Side-chain swaps in a minibinder against an Aphanomyces histidine phosphatase family protein

The target is a histidine phosphatase family protein from Aphanomyces.

Target sequence: MVEVWLIRHGVTAWNVDRRWQGHSDIPLNKEGRQQAANVAAHMLRVHATTPFDVLLSRCIVMNDLSRARGTAESVGKMLSLPVELDARFREEHYGLLEGHTTDEIMNCPILAAVHQARSEGPLAPNDPGESRQEGLDRAALALQFIAETFRHAKRIAVFTHGGFILNCFRHLGGYPAAYPVVKENKCPKIANTSISILKVESANDSHVWTAEQWGSTPHRQSRE

Starting binder sequence: MFEKEKKELIKLTIEKSKERGLSEKSMRKLVKFYLKRFNKAKNKEEAEDLIILVEQEFLEMENS

This is the structural model for those sequences.
Amino acid sequence: MVEVWLIRHGVTAWNVDRRWQGHSDIPLNKEGRQQAANVAAHMLRVHATTPFDVLLSRCIVMNDLSRARGTAESVGKMLSLPVELDARFREEHYGLLEGHTTDEIMNCPILAAVHQARSEGPLAPNDPGESRQEGLDRAALALQFIAETFRHAKRIAVFTHGGFILNCFRHLGGYPAAYPVVKENKCPKIANTSISILKVESANDSHVWTAEQWGSTPHRQSRE
Amino acid sequence: MFEKEKKELIKLTIEKSKERGLSEKSMRKLVKFYLKRFNKAKNKEEAEDLIILVEQEFLEMENS
Repeated sequence: MVEVWLIRHGVTAWNVDRRWQGHSDIPLNKEGRQQAANVAAHMLRVHATTPFDVLLSRCIVMNDLSRARGTAESVGKMLSLPVELDARFREEHYGLLEGHTTDEIMNCPILAAVHQARSEGPLAPNDPGESRQEGLDRAALALQFIAETFRHAKRIAVFTHGGFILNCFRHLGGYPAAYPVVKENKCPKIANTSISILKVESANDSHVWTAEQWGSTPHRQSRE
Repeated sequence: MFEKEKKELIKLTIEKSKERGLSEKSMRKLVKFYLKRFNKAKNKEEAEDLIILVEQEFLEMENS
């Protein structure tokens, strides 16, 4: 059984400006760098008590976008673990929508059509992005990759993005059956540097995933 | 069909739009967009997935 931590990157300037980031490489801002340090301190305390396995030095996985890499590098420095880069864990590619606010998108007929095509497919030939279904499929393949590649690890951390984490949630069928579907928060809030914890049990080619928590922020305290 | 989920989708879209300070014009367009997708849902799972989609799209604005 492998415990998989999914950690959303710290805050960037485009989080503040409400612009769609996707594959655009926007670095952490000052607040985001502080959030990265705080999650690193939390993970060091966890590592000291119930450690990431010695093999976990190869199991800290991040995508190659600087906002996720910067978050992971703060943790890697504190835990003295190397950081592996993997594009499977990138945010959704918003293509022609990147850099725009939702007001700009919804009030421009061309961008609104791009937004619609992303949800319904197929994308326009000149849109380098991925559809919502392609993003969901990639998240599913990334989970398969984790289960197969790190079958013998005990705990790994993946520094990634909110859209990717929500695609994992959608792929795994949402909240546990005991959680009321009719609640207003049918989807967990995936705040910057939040921690989602999954577990996978593998037998041959069969992988059974369970979610222990989504979007926890024990290191940030309530923002009362 | 799925009227409970439809009301939830509309309510969630309005609440999230207001939290993010979106213009009323954009909010109305988003409600219309999600309702168009919702009316194509073939089962409860697809209808519920659209509620998750609303959350995901507001996360993409990257403002808490």

Every structure and every judgment about binding here comes from computation, not experiment.

Mutant 1. The binder takes L22S, in the loop after helix 1, and K29L, in helix 2. L22 rests against target T102, while K29 hydrogen-bonds to target N107 and the M106 backbone. The mutant ranks worse than its parent, the starting design. No reliable pose emerges, so its contacts are unknown. Serine may be too small to replace the packing, and a leucine side chain cannot form hydrogen bonds.

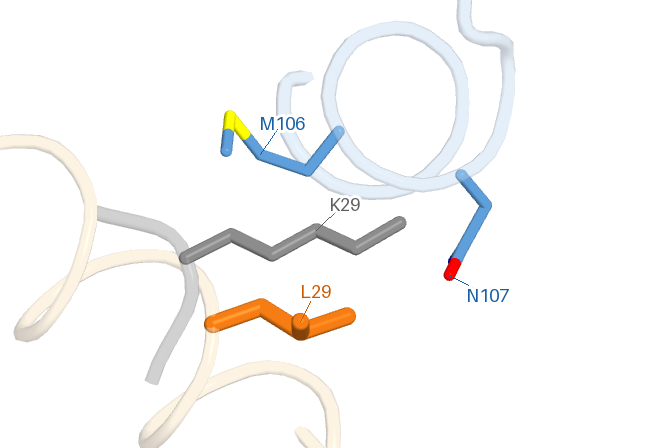
K29L beside target M106 and N107, with the old side chain gray, the new one orange and target residues blue. In every panel, a dashed line is a polar contact in that particular model; some don't hold up in repeat predictions, and the text doesn't count them.

Mutant 2. Q56L, E57R and E60V alter helix 3. Q56 hydrogen-bonds to target E92, N167 and R170, and both glutamates form salt bridges with target R118 and R132. These swaps are predicted to diminish binding, and the binder cannot be placed with confidence. Removing two negative charges and adding a positive one beside arginines is a plausible cause.

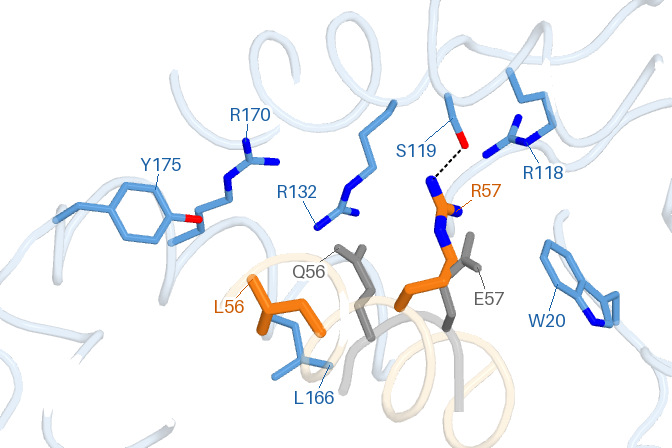
Q56L and E57R among target R118, R132, L166 and R170.

Mutant 3. K29N shortens the binder residue facing target M106 and N107, and N63Y enlarges the one touching target R18 from the end of helix 3. The pair ranks better and becomes the parent. N29 keeps both hydrogen bonds. The binder shifts, and Y63 lies against target G162, L166 and I190, hydrogen-bonding to the backbone of P188 and I190. Reaching this site probably helps, though neither swap is tested alone.

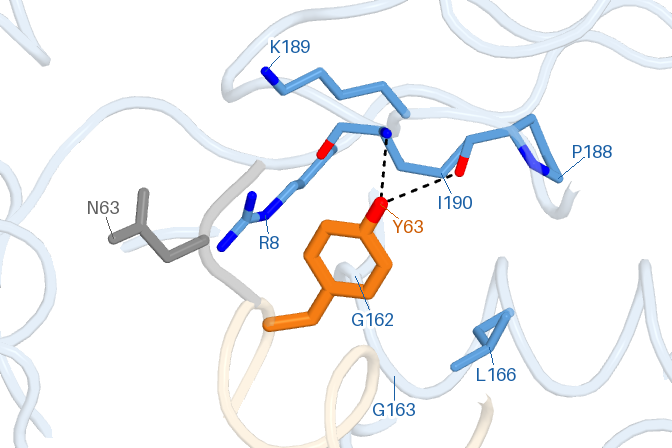
N63Y near target G162, L166, P188 and I190, with the old binder overlaid on the new pose.

Mutant 4. R37Y in helix 2 and E48Y in helix 3 replace residues that form salt bridges with target E120 and K183, respectively. The result ranks worse. In a shifted pose, Y37 touches target S119 and hydrogen-bonds to E120, while Y48 meets target N185. The bulky rings may fit these polar surroundings poorly.

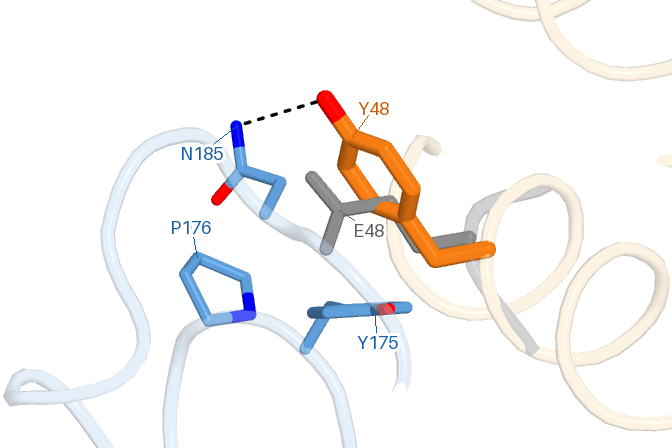
E48Y near target Y175, P176 and N185, with the old binder overlaid on the new pose.

Mutant 5. Helix 3 receives E48A, L53A and Y63Q. E48 pairs with target K183, L53 only grazes the target, and Y63 occupies the site around target I190. Predicted binding is essentially unchanged, so the parent stays. Neither alanine makes a lasting contact, but Q63 still reaches target G162 and bonds to the I190 backbone. This suggests that E48 and L53 contribute little and that position 63 need not be aromatic.

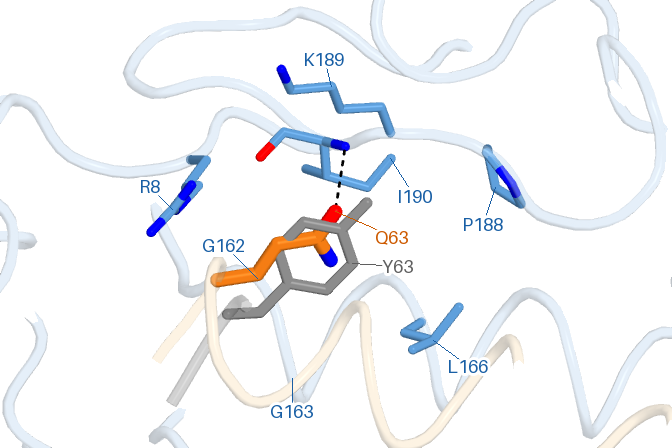
Y63Q beside target R8, G162 and I190.

Mutant 6. S23I changes a loop serine that hydrogen-bonds to target D103, and S64I changes the binder's last residue, which touches target W20 and Y94. Together they are predicted to boost binding, and both carry forward. I23 packs against target D103 and keeps its backbone hydrogen bond, while I64 covers target R19, W20 and Y94. A larger nonpolar side chain likely suits those aromatic rings, although I23 may share the credit.

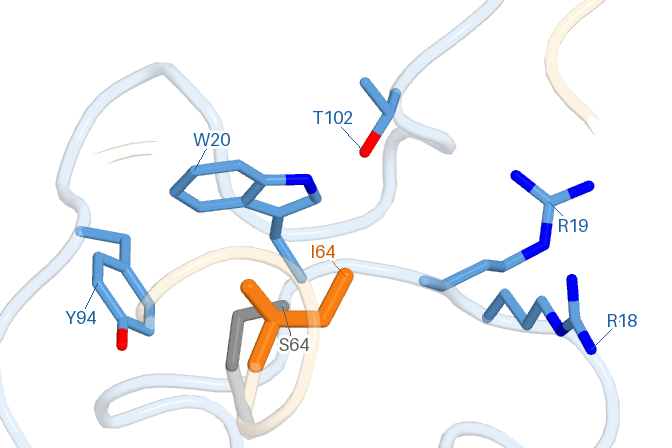
S64I beside target R19, W20 and Y94.

Mutant 7. The swaps are R37A and, in helix 3, I51R and Q56E. R37 bonds to target S119 and E120, I51 brushes target Y179, and Q56 lies against target R170 and Y175. This combination ranks worse. A37 and R51 hold no stable contacts, while E56 forms salt bridges with target R132 and R170. Those bridges may not repay the cost of drawing a charge out of water, but the three effects cannot be separated.

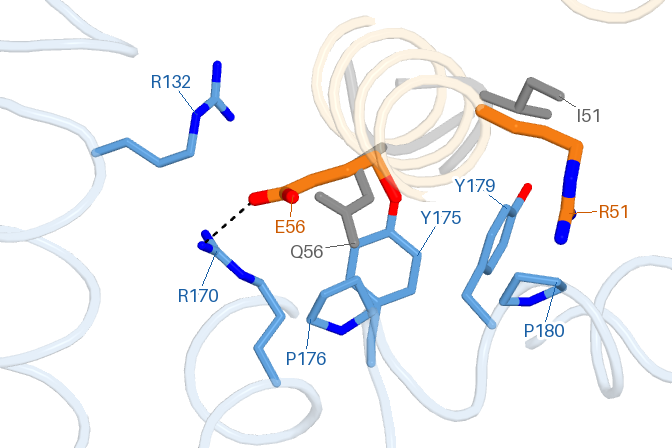
Q56E and I51R near target R132, R170, Y175 and Y179.

Mutant 8. R20L, L30F and Q56F place one swap in each helix. R20 bonds through its backbone to target R18, L30 touches target M106, and Q56 contacts target R170 and Y175. The trio ranks better and is the new parent. L20 retains the backbone bond, F30 spans target T102 and M106, and F56 lies against target R170. Broader packing is a likely explanation, since aromatic rings pair well with both methionine and arginine.

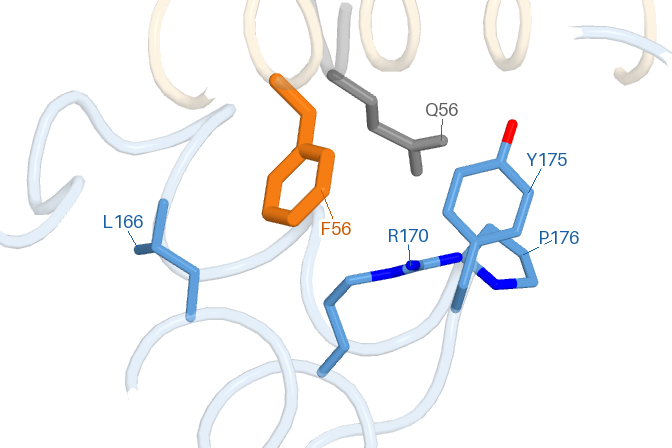
Q56F beside target L166, R170, Y175 and P176.

Mutant 9. L22K replaces the loop leucine resting on target T102 and D103, and E55T replaces a helix 3 residue with no regular partner. The mutant ranks far worse. K22 gains a salt bridge to target D103 and T55 touches target V182, but binder I23 loses its hold on D103, and binder K25 leaves target N107. The lysine may unsettle the loop, costing more than its new bridge provides.

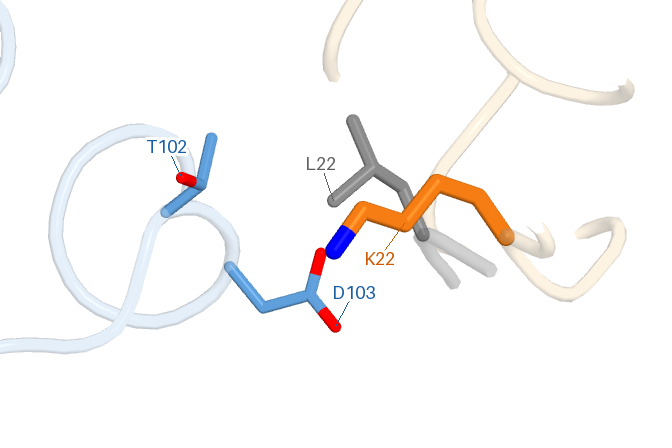
L22K beside target T102 and D103.

Mutant 10. N29F, E55N and F56T come together. N29 hydrogen-bonds to target M106 and N107, E55 is unengaged, and F56 leans on target R170. Binding is predicted to diminish. F29 packs against target M106 and A112 without those bonds, N55 hardly reaches the target, and T56 still touches R170. Lost hydrogen bonds at 29 and a smaller surface at 56 could both contribute.

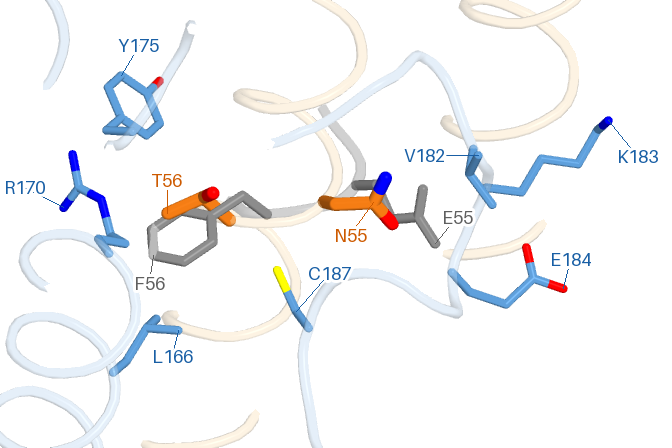
F56T and E55N near target R170, Y175, V182 and K183.

Mutant 11. R37Q changes the partner of target S119 and E120. E60K reverses a charge that pairs with target R118 and R132 but lies near target E92. The ranking holds about level, and neither swap is kept. Q37 only skims E120, while K60 bridges to E92, bonds to target N167 and now sits near the like-charged R118. Either charge at 60 seems to meet both attraction and repulsion.

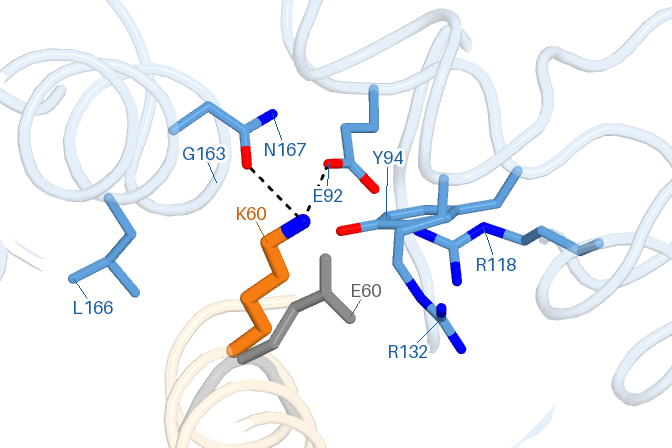
E60K among target E92, R118, R132 and N167.

Mutant 12. In helix 3, E55V replaces the unengaged glutamate, and E62D shortens one that forms a salt bridge with target K189. Predicted binding stays about the same, and the parent stands. V55 packs against target V182 and C187, whereas D62 scarcely reaches K189. The gain and loss may cancel, or both may be minor.

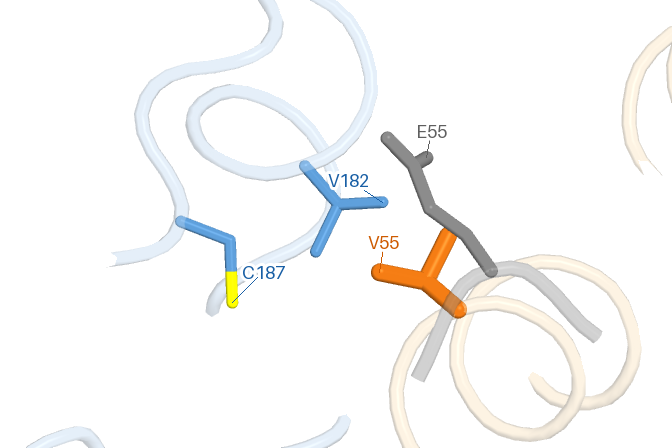
E55V beside target V182 and C187.

Mutant 13. F33M replaces a helix 2 ring lying on target H115, Q116 and S119, and E60M replaces the glutamate among target E92, R118 and R132. The two methionines are predicted to boost binding and pass into the parent. M33 touches target M106 and Q116, and M60 fits against target E92, G163 and L166. A flexible, neutral chain may fill this site of mixed charge without repulsion, though its effect is not isolated from that of M33.

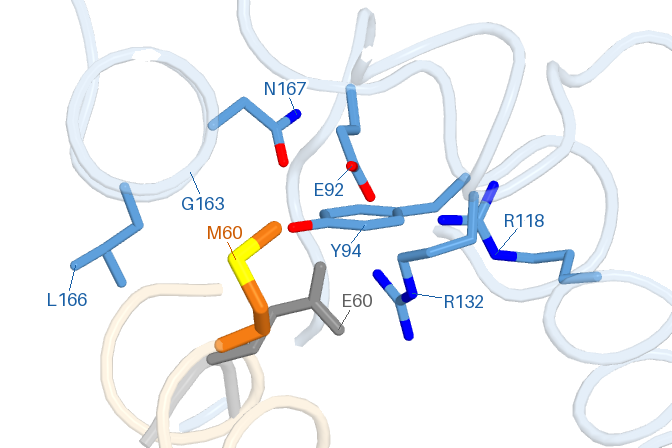
E60M among target E92, R118, R132, G163 and L166.

Mutant 14. E55Q alters a marginal contact, and Y63F removes the hydroxyl from the tyrosine bonded to the target's I190 backbone. The mutant ranks alongside the parent and is not adopted. Q55 touches target V182, and F63 loses that bond but still packs against target R8, K189 and I190. The hydroxyl therefore appears dispensable.

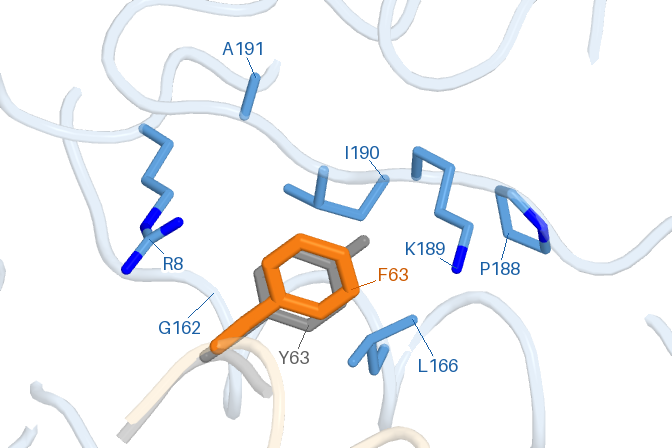
Y63F beside target R8, K189 and I190.

Mutant 15. R37K changes the arginine bonded to target S119 and E120, and I52F enlarges a helix 3 residue nestled against target Y175, P176 and Y179. This pair ranks worse. K37 keeps the E120 salt bridge but not the S119 bond, and F52 touches only Y175. Binder E8 also loses target Y179 and K183, hinting that the ring fits this patch awkwardly.

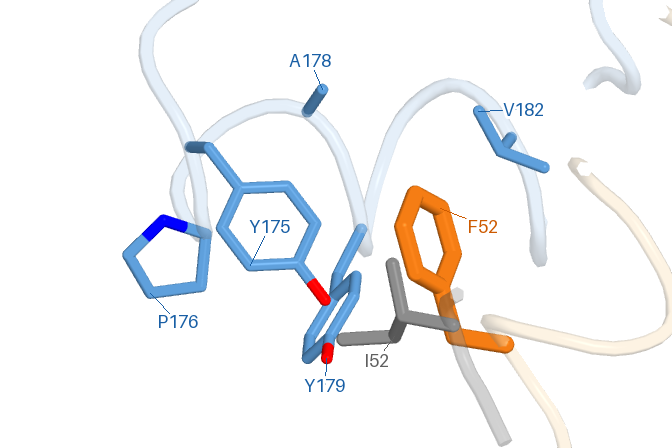
I52F beside target Y175, P176 and Y179.

Mutant 16. I52D and L53K put charges where I52 meets the target's Y175 patch and L53 lightly touches target S119 and R170. There is little predicted change, and the parent is retained. D52 forms a salt bridge with R170, which K53 only grazes, and binder K40 gains one with target E120. The new charge pairs may offset the lost packing.

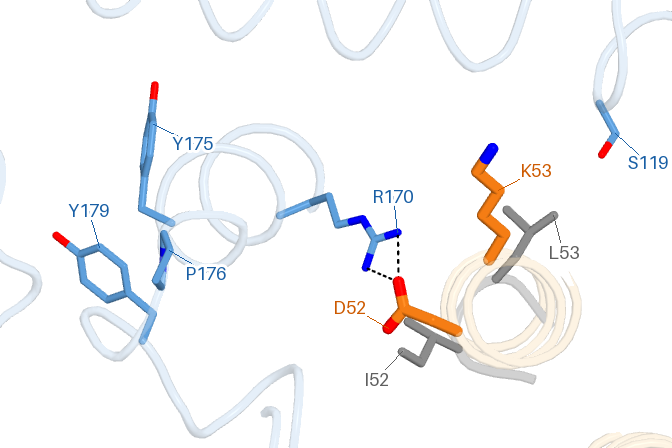
I52D and L53K near target S119, R170 and Y175.

Mutant 17. S26V in helix 2 joins E57W and Y63N. S26 hydrogen-bonds to target D103 and N107, E57 bonds to target S119 and R132, and Y63 fills the site by target I190. The set is predicted to diminish binding. V26 and W57 keep packing but lose their polar bonds, and N63 contacts target R8 and L166 without reaching I190. Any of these losses could be responsible.

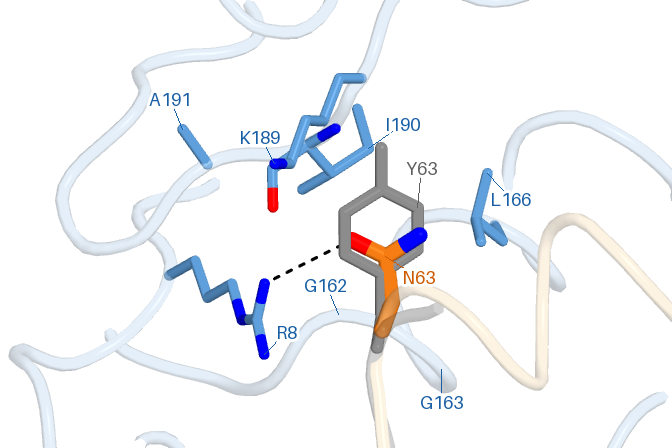
Y63N beside target R8, L166 and I190.

Mutant 18. Helix 2 takes N29Y and M33T. N29 hydrogen-bonds to target N107 and the M106 backbone, and M33 rests on target M106 and Q116. The mutant ranks worse. Y29 trades the bonds for packing against target M106 and A112, as F29 does, and T33 makes only a glancing contact with Q116. Position 29 seems to favor a well-placed hydrogen bond, and threonine may be too short at 33.

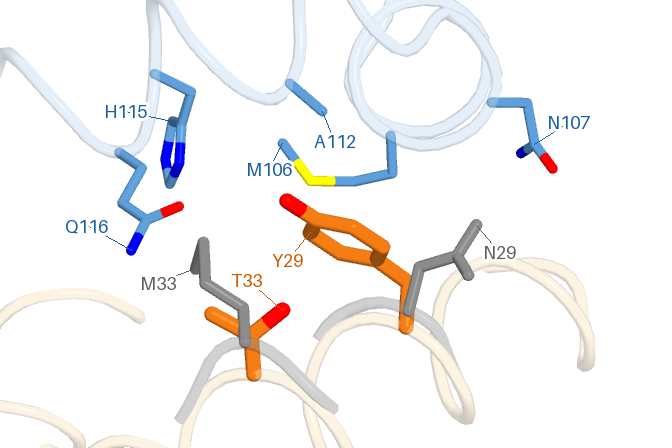
N29Y and M33T near target M106, N107, A112 and Q116.

The best design overall is mutant 13, which ranks far better than the start and has a confidently predicted interface. It carries R20L, S23I, K29N, L30F, F33M, Q56F, E60M, N63Y and S64I.

Final binder sequence: MFEKEKKELIKLTIEKSKELGLIEKSMRNFVKMYLKRFNKAKNKEEAEDLIILVEFEFLMMEYI

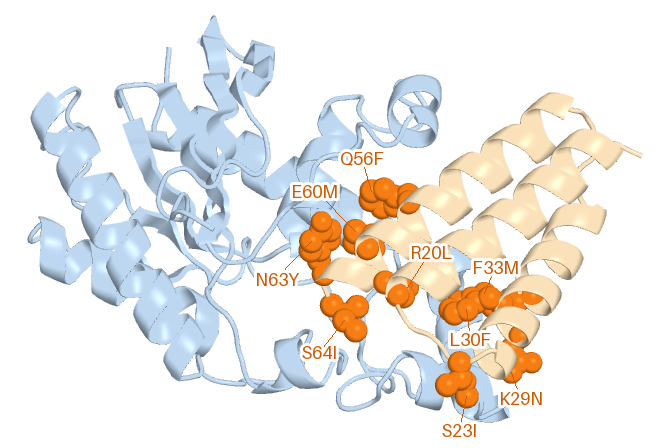
The final complex, with the target pale blue, the binder pale orange and side chains that differ from the start as orange spheres.

What this target wants must be inferred from swaps made in groups. Along the target stretch from T102 to N107, the predictions favor nonpolar packing from binder L22, I23 and F30, together with hydrogen bonds from the small polar S26 and N29. Binder M33 extends the packing to target Q116. Binder R37 and E57 supply charge partners for target E120 and R132, although one mutant gives up R37 at no evident cost.

In helix 3 and beyond, the predictions favor an aromatic ring at 56 against target R170, a long neutral side chain at 60 beside target E92 and L166, and a nonpolar residue at 64 against target W20 and Y94. Position 63 does best with a side chain that reaches target I190, as tyrosine, phenylalanine and glutamine all do. Position 52 accepts either isoleucine packing or an aspartate salt bridge, while 48 and 53 tolerate alanine.

The predictions lean against serine or lysine at binder position 22, leucine or aromatic rings at 29, threonine at 33, phenylalanine at 52, leucine, glutamate or threonine at 56, and loss of the acid at 57. They favor well-fitted packing that preserves neighboring hydrogen bonds over simply adding salt bridges.